The starting design is a 63-residue helical minibinder that rests mainly its second and third helices against the target, bacterial 2-amino-4-hydroxy-6-hydroxymethyldihydropteridine pyrophosphokinase.

Target sequence: MKPQFTAYLSIGSNKGDKRENLNQAIDCLNQHKRIQVLGVSSFYRTQPQNFEDQDWFVNAALKVKTPAEPGELLDILKQIENSLDKEGKAFRFGPRIIDLDIILFQDMVLKTDHLEIPHPRMQERCFVLRPMCDIGADIIHPVLKKTPGQLLQRIEKQTSQEVILLE

Starting binder sequence: MESLAEMFKRGVKEKKGKLMIEIADVLWEENYYLYKMLRDFINYDMNEEEYEEIVERLEKLEQ

Predicted complex (target, then binder):
Amino acid sequence: MKPQFTAYLSIGSNKGDKRENLNQAIDCLNQHKRIQVLGVSSFYRTQPQNFEDQDWFVNAALKVKTPAEPGELLDILKQIENSLDKEGKAFRFGPRIIDLDIILFQDMVLKTDHLEIPHPRMQERCFVLRPMCDIGADIIHPVLKKTPGQLLQRIEKQTSQEVILLE
Amino acid sequence: MESLAEMFKRGVKEKKGKLMIEIADVLWEENYYLYKMLRDFINYDMNEEEYEEIVERLEKLEQ
């Protein structure tokens, strides 16, 4: 029996039917032979503030179980992102339909040229932290030693980032 | 000929999201990790450290 790891992912979309894109990505993850989706946060709407010609994002967090090590998990996520782009559009030069990121993997601390766990700026991103509160309120960041709620509370006073629950 | 790093700097200065997306499409093929960094940069408040790191990595990519 291969070991099973717990990982937390961030998922986002700012193109087309954003809610449906997230649902399709979650279905792809759960259908993948090496991934089991254990939890899905509420969906949240966020507004990019840096570039005027960008649409709203819909974001969520996922809890998954997998025998895959971090590098293999990253490869699987890239494959899913690519497959959804091919099904949803024909254009090579345009926004990706879905973004999948590894936020946490067990209590691991890993930094290579190709992957960083915990996600290097998760503590600064309300669109990551707010959904994480839904599915991992008790998770402790292995470096910062704080929960997602504690990290979110710290930055809410310092930022104009708005993360709005999608009903 | 304008490099990816020069395109990135210009896109940030002029706030051109479409130019940033064009760069990201190249990076998807060339460097998936840098693609992720750029995508996150596009979507959130700009951070000087992220800007400088993206520039540095783009310059290394084109050596």

On the binder's helix 3, K36 and R39 form salt bridges with an acidic patch made of target E81, D99 and D101. Helix 2 lies along the target loops around F51 and F93, while binder E50, on helix 4, pairs with target R121 and R125. All structures and outcomes here are inferred from computational predictions rather than measured. Each design is built on the template, the best design so far.

What does Y32R do on helix 3? Predicted binding stays about the same. The tyrosine lies against target L74 and K78 and hydrogen-bonds to E81. Arginine keeps the contact with target K78, forms a salt bridge with E81 and hydrogen-bonds to N82, apparently an even trade.

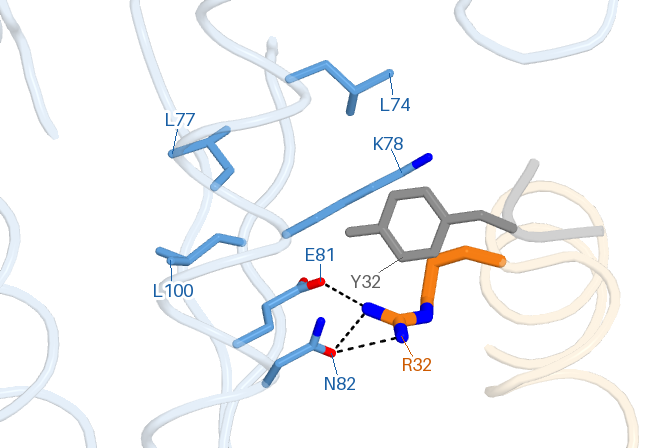
Y32R near target K78, E81 and N82, with the old side chain gray, the new one orange and target residues blue. Here and below, any dashes link polar atoms that lie close in one sampled model; a bond that most other predictions lack is treated as absent in the text.

How does D25M/Y32F fare? The modelled interaction gets weaker. Phenylalanine lacks the hydroxyl that bonds to target E81, and methionine replaces an aspartate beside target F93. This design cannot be placed reliably on the target, so its contacts offer no explanation.

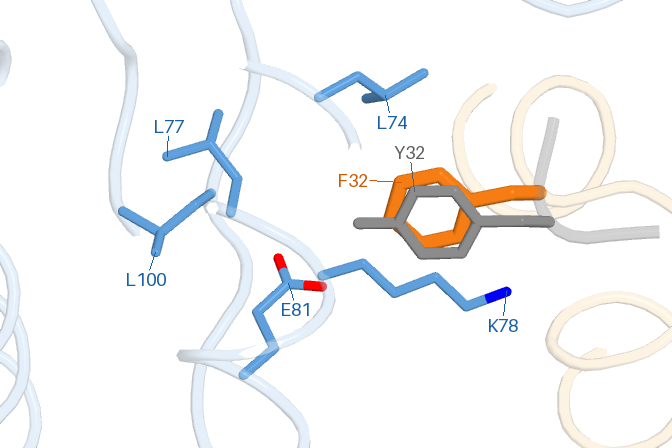
Y32F with target L74, K78 and E81.

What about M20L on helix 2? It makes little predicted difference. Both hydrophobic side chains rest against target F51, which seems to accept either shape.

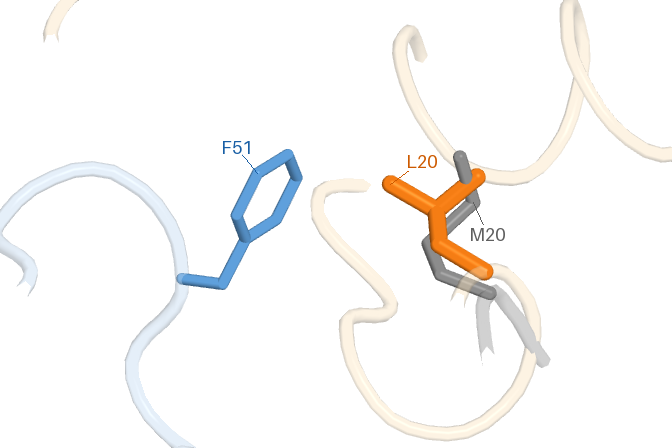
M20L beside target F51.

What follows from E49H on helix 4? The modelled interaction holds steady. The glutamate only grazes target R121 and histidine finds no lasting partner, so this position probably contributes little.

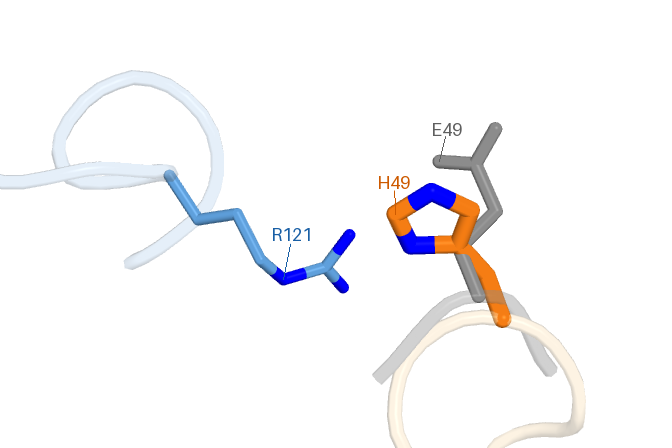
E49H and target R121.

How does K18H/D25M compare? Predicted binding is essentially unchanged. Binder position 18 bonds to target D53 through its backbone, which histidine preserves. Methionine lies against target F93 and adds G94, while binder W28 loses some packing. Tolerance of D25M here points toward Y32F as the earlier liability, though neither edit is tested alone.

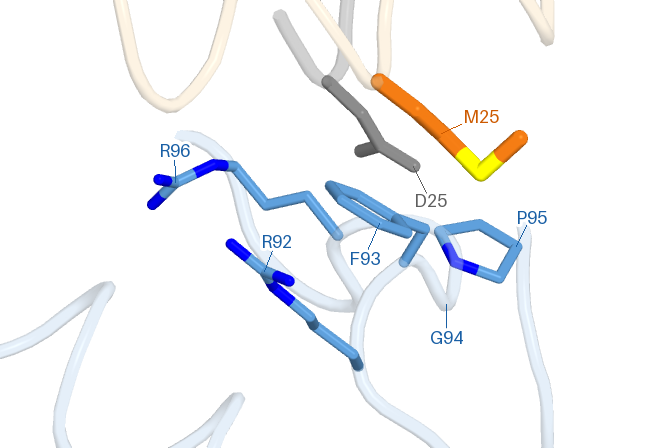
D25M with target F93, G94 and P95.

What happens with M20I/R39H/I42A? The modelled interaction remains comparable. Isoleucine still meets target F51, histidine touches target D99 without arginine's salt bridges, and alanine scarcely reaches target F51 and Q54. New packing elsewhere, including binder F41 against target F51, may offset the losses.

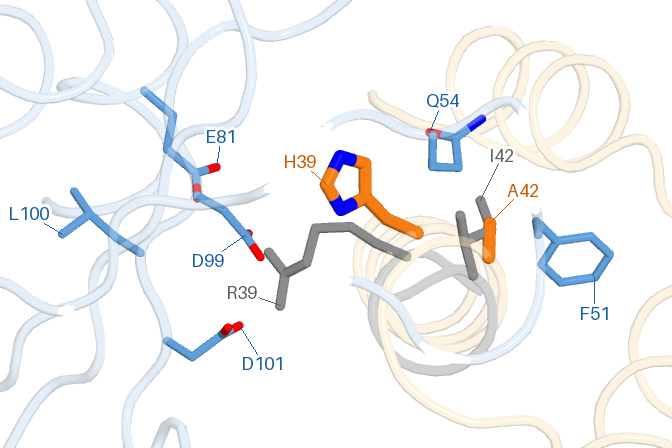
I42A and R39H with target F51, Q54, D99 and D101.

What does N43Q change on helix 3? It is predicted to strengthen binding, and this design becomes the template. Asparagine contacts only target F57. Glutamine keeps that contact, meets target F127 and hydrogen-bonds to T46 and N59, while its backbone bonds to target Q161. The extra methylene seems to bring the amide within reach of polar partners beside the aromatic rings.

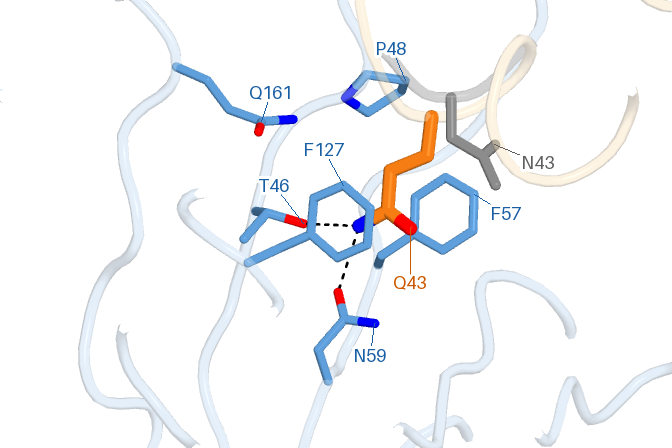
N43Q among target T46, F57, N59, F127 and Q161.

Where does D25E/Y32R/Y33E lead? Predicted binding weakens. Arginine pairs with target E81, but binder K36 loses its own bridge to that residue. Neither new glutamate makes much contact, and Y33's interactions with target H114, L115 and E116 largely vanish. Any of these losses could contribute.

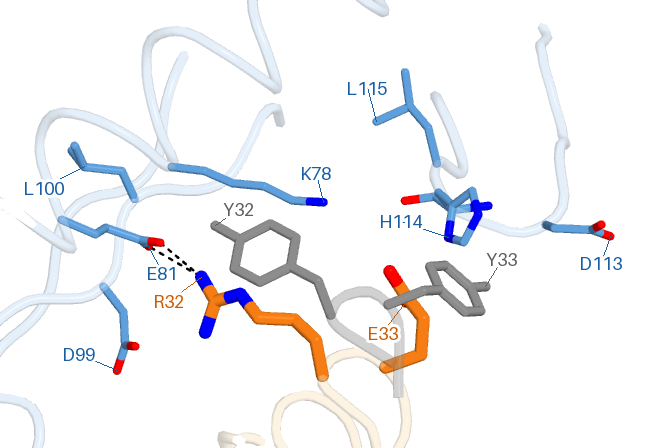
Y32R and Y33E with target E81, H114 and L115.

What comes of E22K/R39Y/E50G? The modelled interaction gets weaker. Binder position 22 has no stable partner either way. Tyrosine lies against target F57 and D99 but cannot replace the salt bridge to D99, and glycine abandons the bridges to target R121 and R125. Lost charge pairing is a plausible cause, along with binder Q43's lost bonds to target T46 and Q161.

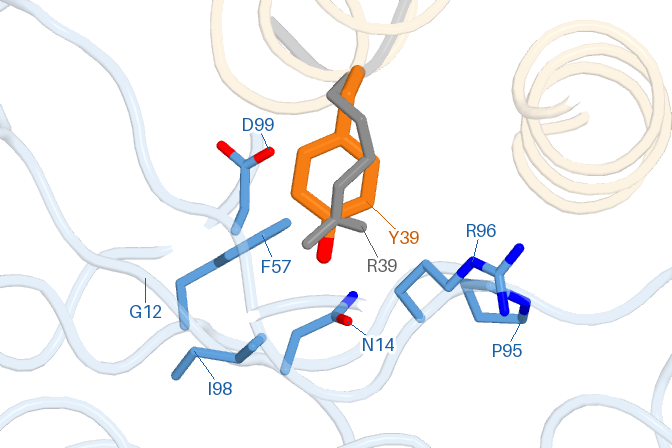
R39Y near target F57, R96 and D99.

And I21F/K36M/N47S? Together these edits are predicted to weaken binding. Phenylalanine adds contact with target Q54, while serine lets go of target R121. Methionine touches target D101 and P120 but forfeits lysine's bridges to target E81, D99 and D101 and its bond to the L100 backbone. A neutral side chain probably suits this acidic patch poorly, though its effect is not isolated.

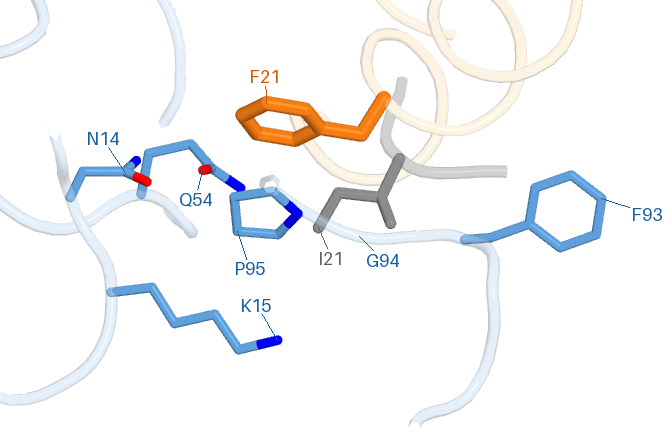
I21F with target Q54, G94 and P95.

What does R39P do within helix 3? The result is a weaker modelled interaction. Proline still touches target D99, but the salt bridge goes, as does binder Q43's backbone bond to target Q161. Since the earlier histidine design tolerates losing that bridge, proline's tendency to distort helices may matter more than charge.

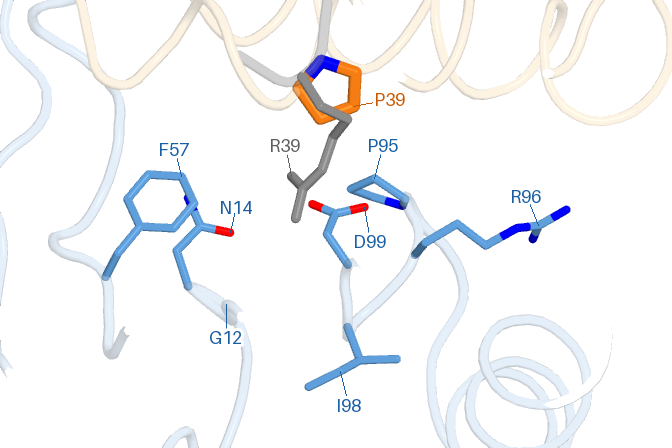
R39P near target F57, I98 and D99.

How does K15V/Y35F/E50W turn out? Binding is predicted to weaken. Valine loses lysine's faint contact with the target's N50–D53 loop, and phenylalanine meets target R92 instead of R96. Tryptophan rests on target P120 and R121 without glutamate's salt bridges. The whole binder shifts and loses its backbone bonds to target D53, making individual effects hard to separate.

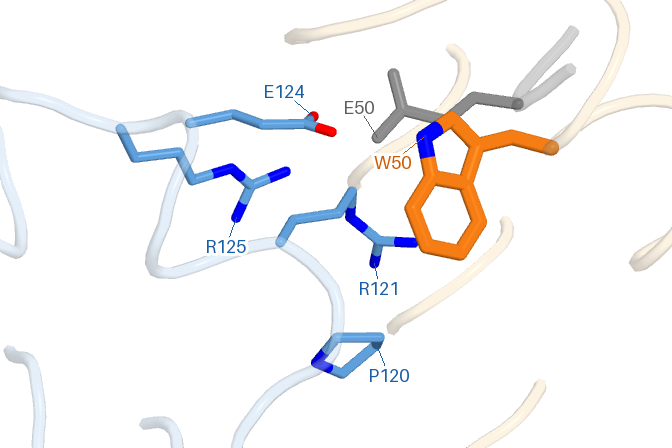
E50W with target P120, R121 and R125.

What is the effect of Y33D/Y44G/M46I? The modelled interaction gets stronger, and all three edits join N43Q in the template. Aspartate hydrogen-bonds to target H114, giving up tyrosine's contacts with L115 and E116. Glycine sheds the ring that lies against target E124, R125, F127 and Q161, yet keeps the backbone bond to N50. Isoleucine settles against target N50 and F51, where methionine only brushes N50. Binder V12 and K15 also engage that target loop, so a closer fit there may outweigh the lost aromatic packing.

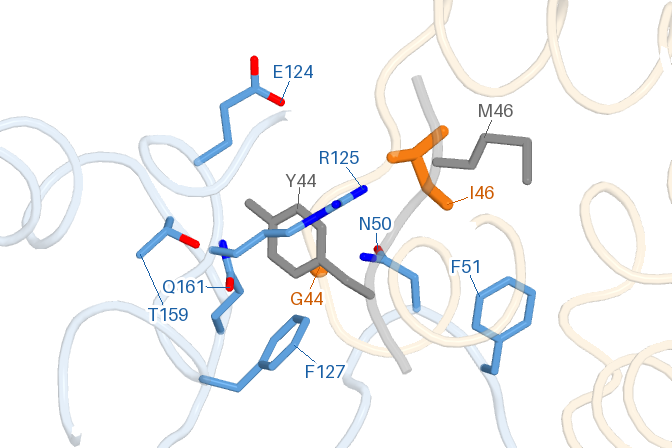
Y44G and M46I with target N50, F51, R125 and F127.

What about Q43L/D45T? This pair is predicted to weaken binding. Leucine keeps the packing against target F57 and F127 but cannot hydrogen-bond to N59. Threonine merely touches target Q161, whereas aspartate bonds to T159, S160 and Q161. Both edits remove polar links, and either could be responsible.

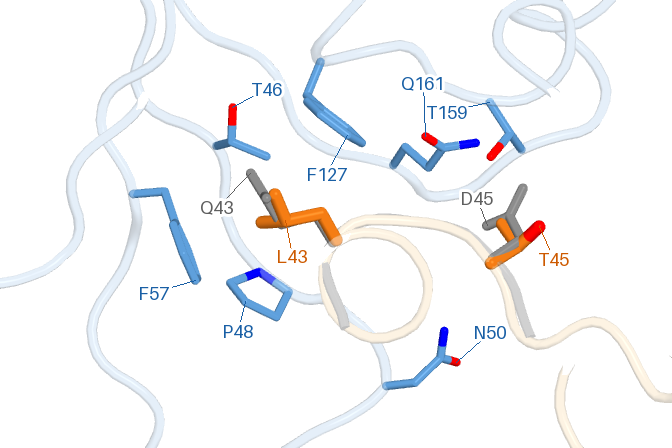
Q43L and D45T with target F57, F127, T159 and Q161.

How does D40Y play out on helix 3? Predicted binding stays level. Aspartate bonds to target H119 and pairs with R125. Tyrosine instead lies against both and hydrogen-bonds to target D101, so the new contacts appear to balance the lost salt bridge.

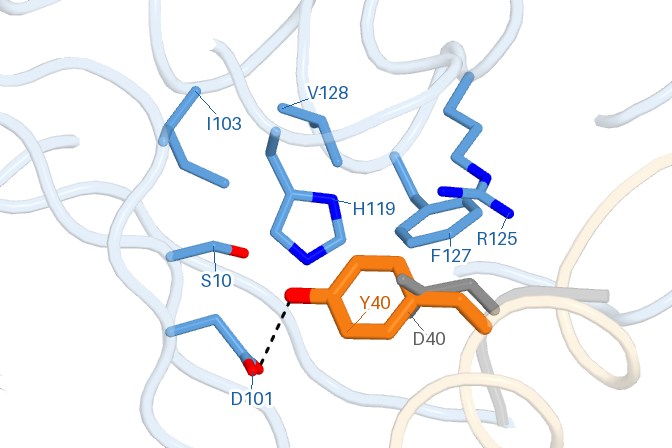
D40Y among target D101, H119, R125 and F127.

What happens with I21D/Y32R? The edits are predicted to strengthen binding, and both enter the template. Binder I21 hardly reaches the target by this stage, whereas aspartate bonds to target Q54 and forms a salt bridge with R96. Arginine turns tyrosine's hydrogen bond to target E81 into a salt bridge and also bonds to N82. Binder D25 now pairs with target R96 too. Because Y32R alone is neutral in the starting design, the gain may come from I21D or depend on the combination.

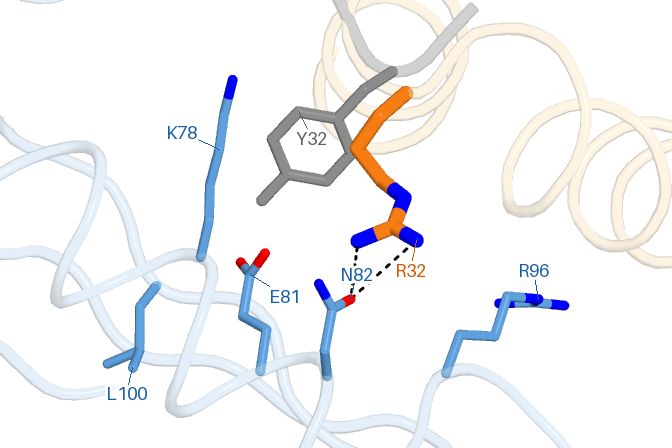
Y32R with target E81, N82 and R96.

What do the longer acids of D25E/D33E bring? The modelled interaction is much the same. Binder E33 keeps the bond to target H114, but E25 loses the bridges to target K15 and R96, and binder D21 also parts from target R96. The contacts do not explain why this costs so little.

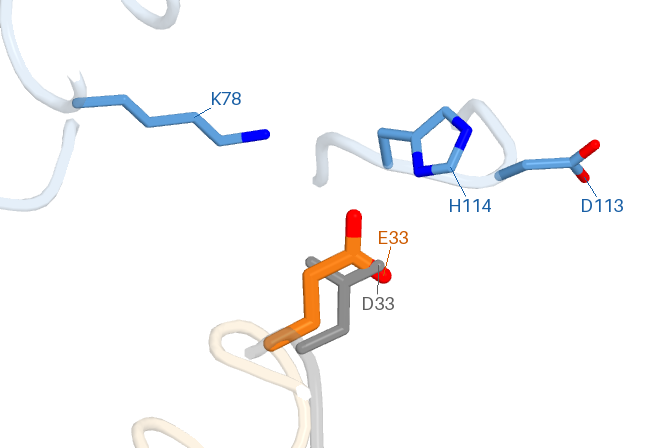
D33E near target K78, D113 and H114.

How does D33P/F41W/G44L fare? The modelled interaction gets far weaker. Proline loses the bond to target H114 and may disturb helix 3. Tryptophan meets target F51 as phenylalanine does, and leucine restores packing against target R125, F127 and Q161. Meanwhile binder D21 and D45 lose their bonds to target Q54 and Q161, respectively. The added bulk may unsettle the fit, but no single edit can be blamed.

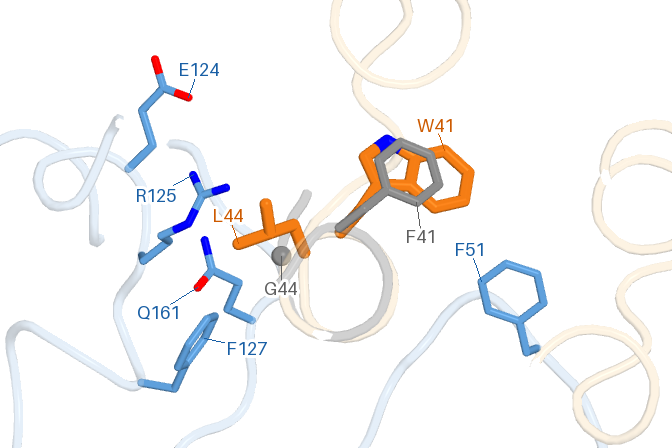
G44L and F41W with target F51, R125, F127 and Q161.

What results from M1P/N31D/I46L? Predicted binding hardly moves. Binder loop positions 1 and 31 have no persistent target partner before or after. Leucine covers target N50 and F51 as isoleucine does, suggesting that either branched side chain serves.

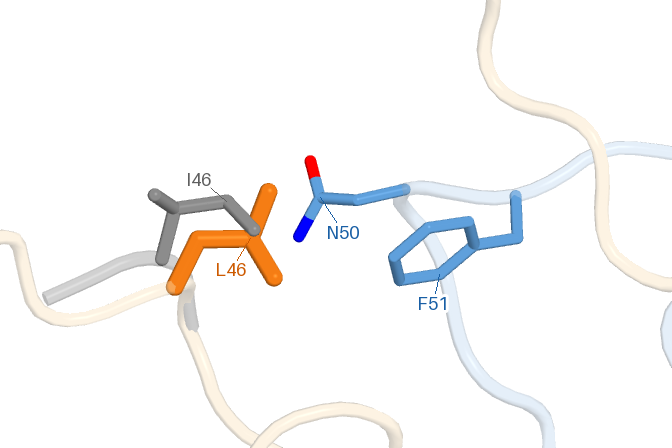
I46L beside target N50 and F51.

The best design overall carries I21D/Y32R/Y33D/N43Q/Y44G/M46I. Its interface is modelled with confidence, and it is predicted to bind far more strongly than the starting design.

Final binder sequence: MESLAEMFKRGVKEKKGKLMDEIADVLWEENRDLYKMLRDFIQGDINEEEYEEIVERLEKLEQ

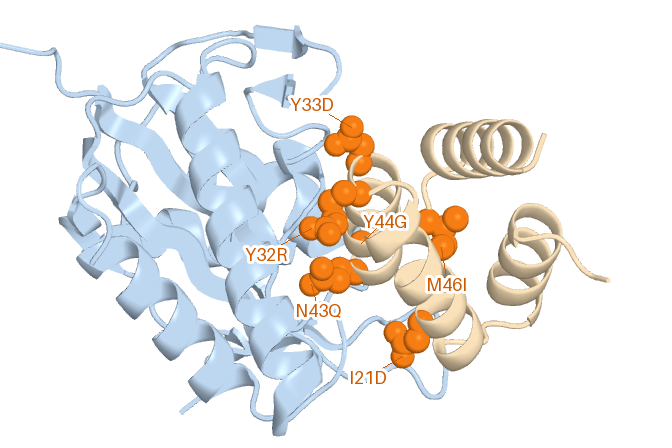
The whole final complex, with the target pale blue, the binder pale orange and side chains that differ from the start as orange spheres.

Against this target, the predictions favor matched charges and well-placed hydrogen bonds around modest hydrophobic packing. The clearest preference is glutamine at binder position 43, whose amide reaches target N59 beside F57 and F127. Evidence from combined edits supports lysine at binder position 36 for the acidic patch, aspartate at 21 for target R96, aspartate at 45 for the target's T159–Q161 loop, and glutamate at 50 for target R125. Binder position 32 works with arginine or tyrosine, both able to bond to target E81.

The predictions also favor, as a group, an acid at binder position 33 that reaches target H114, glycine at 44, and isoleucine or leucine at 46 against target F51. They disfavor proline within helix 3, most clearly at position 39. With less certainty, they argue against removing the charges of binder K36 and E50, stripping hydrogen bonds from positions 43 and 45, or adding bulk at 41 and 44 once the glycine is in place.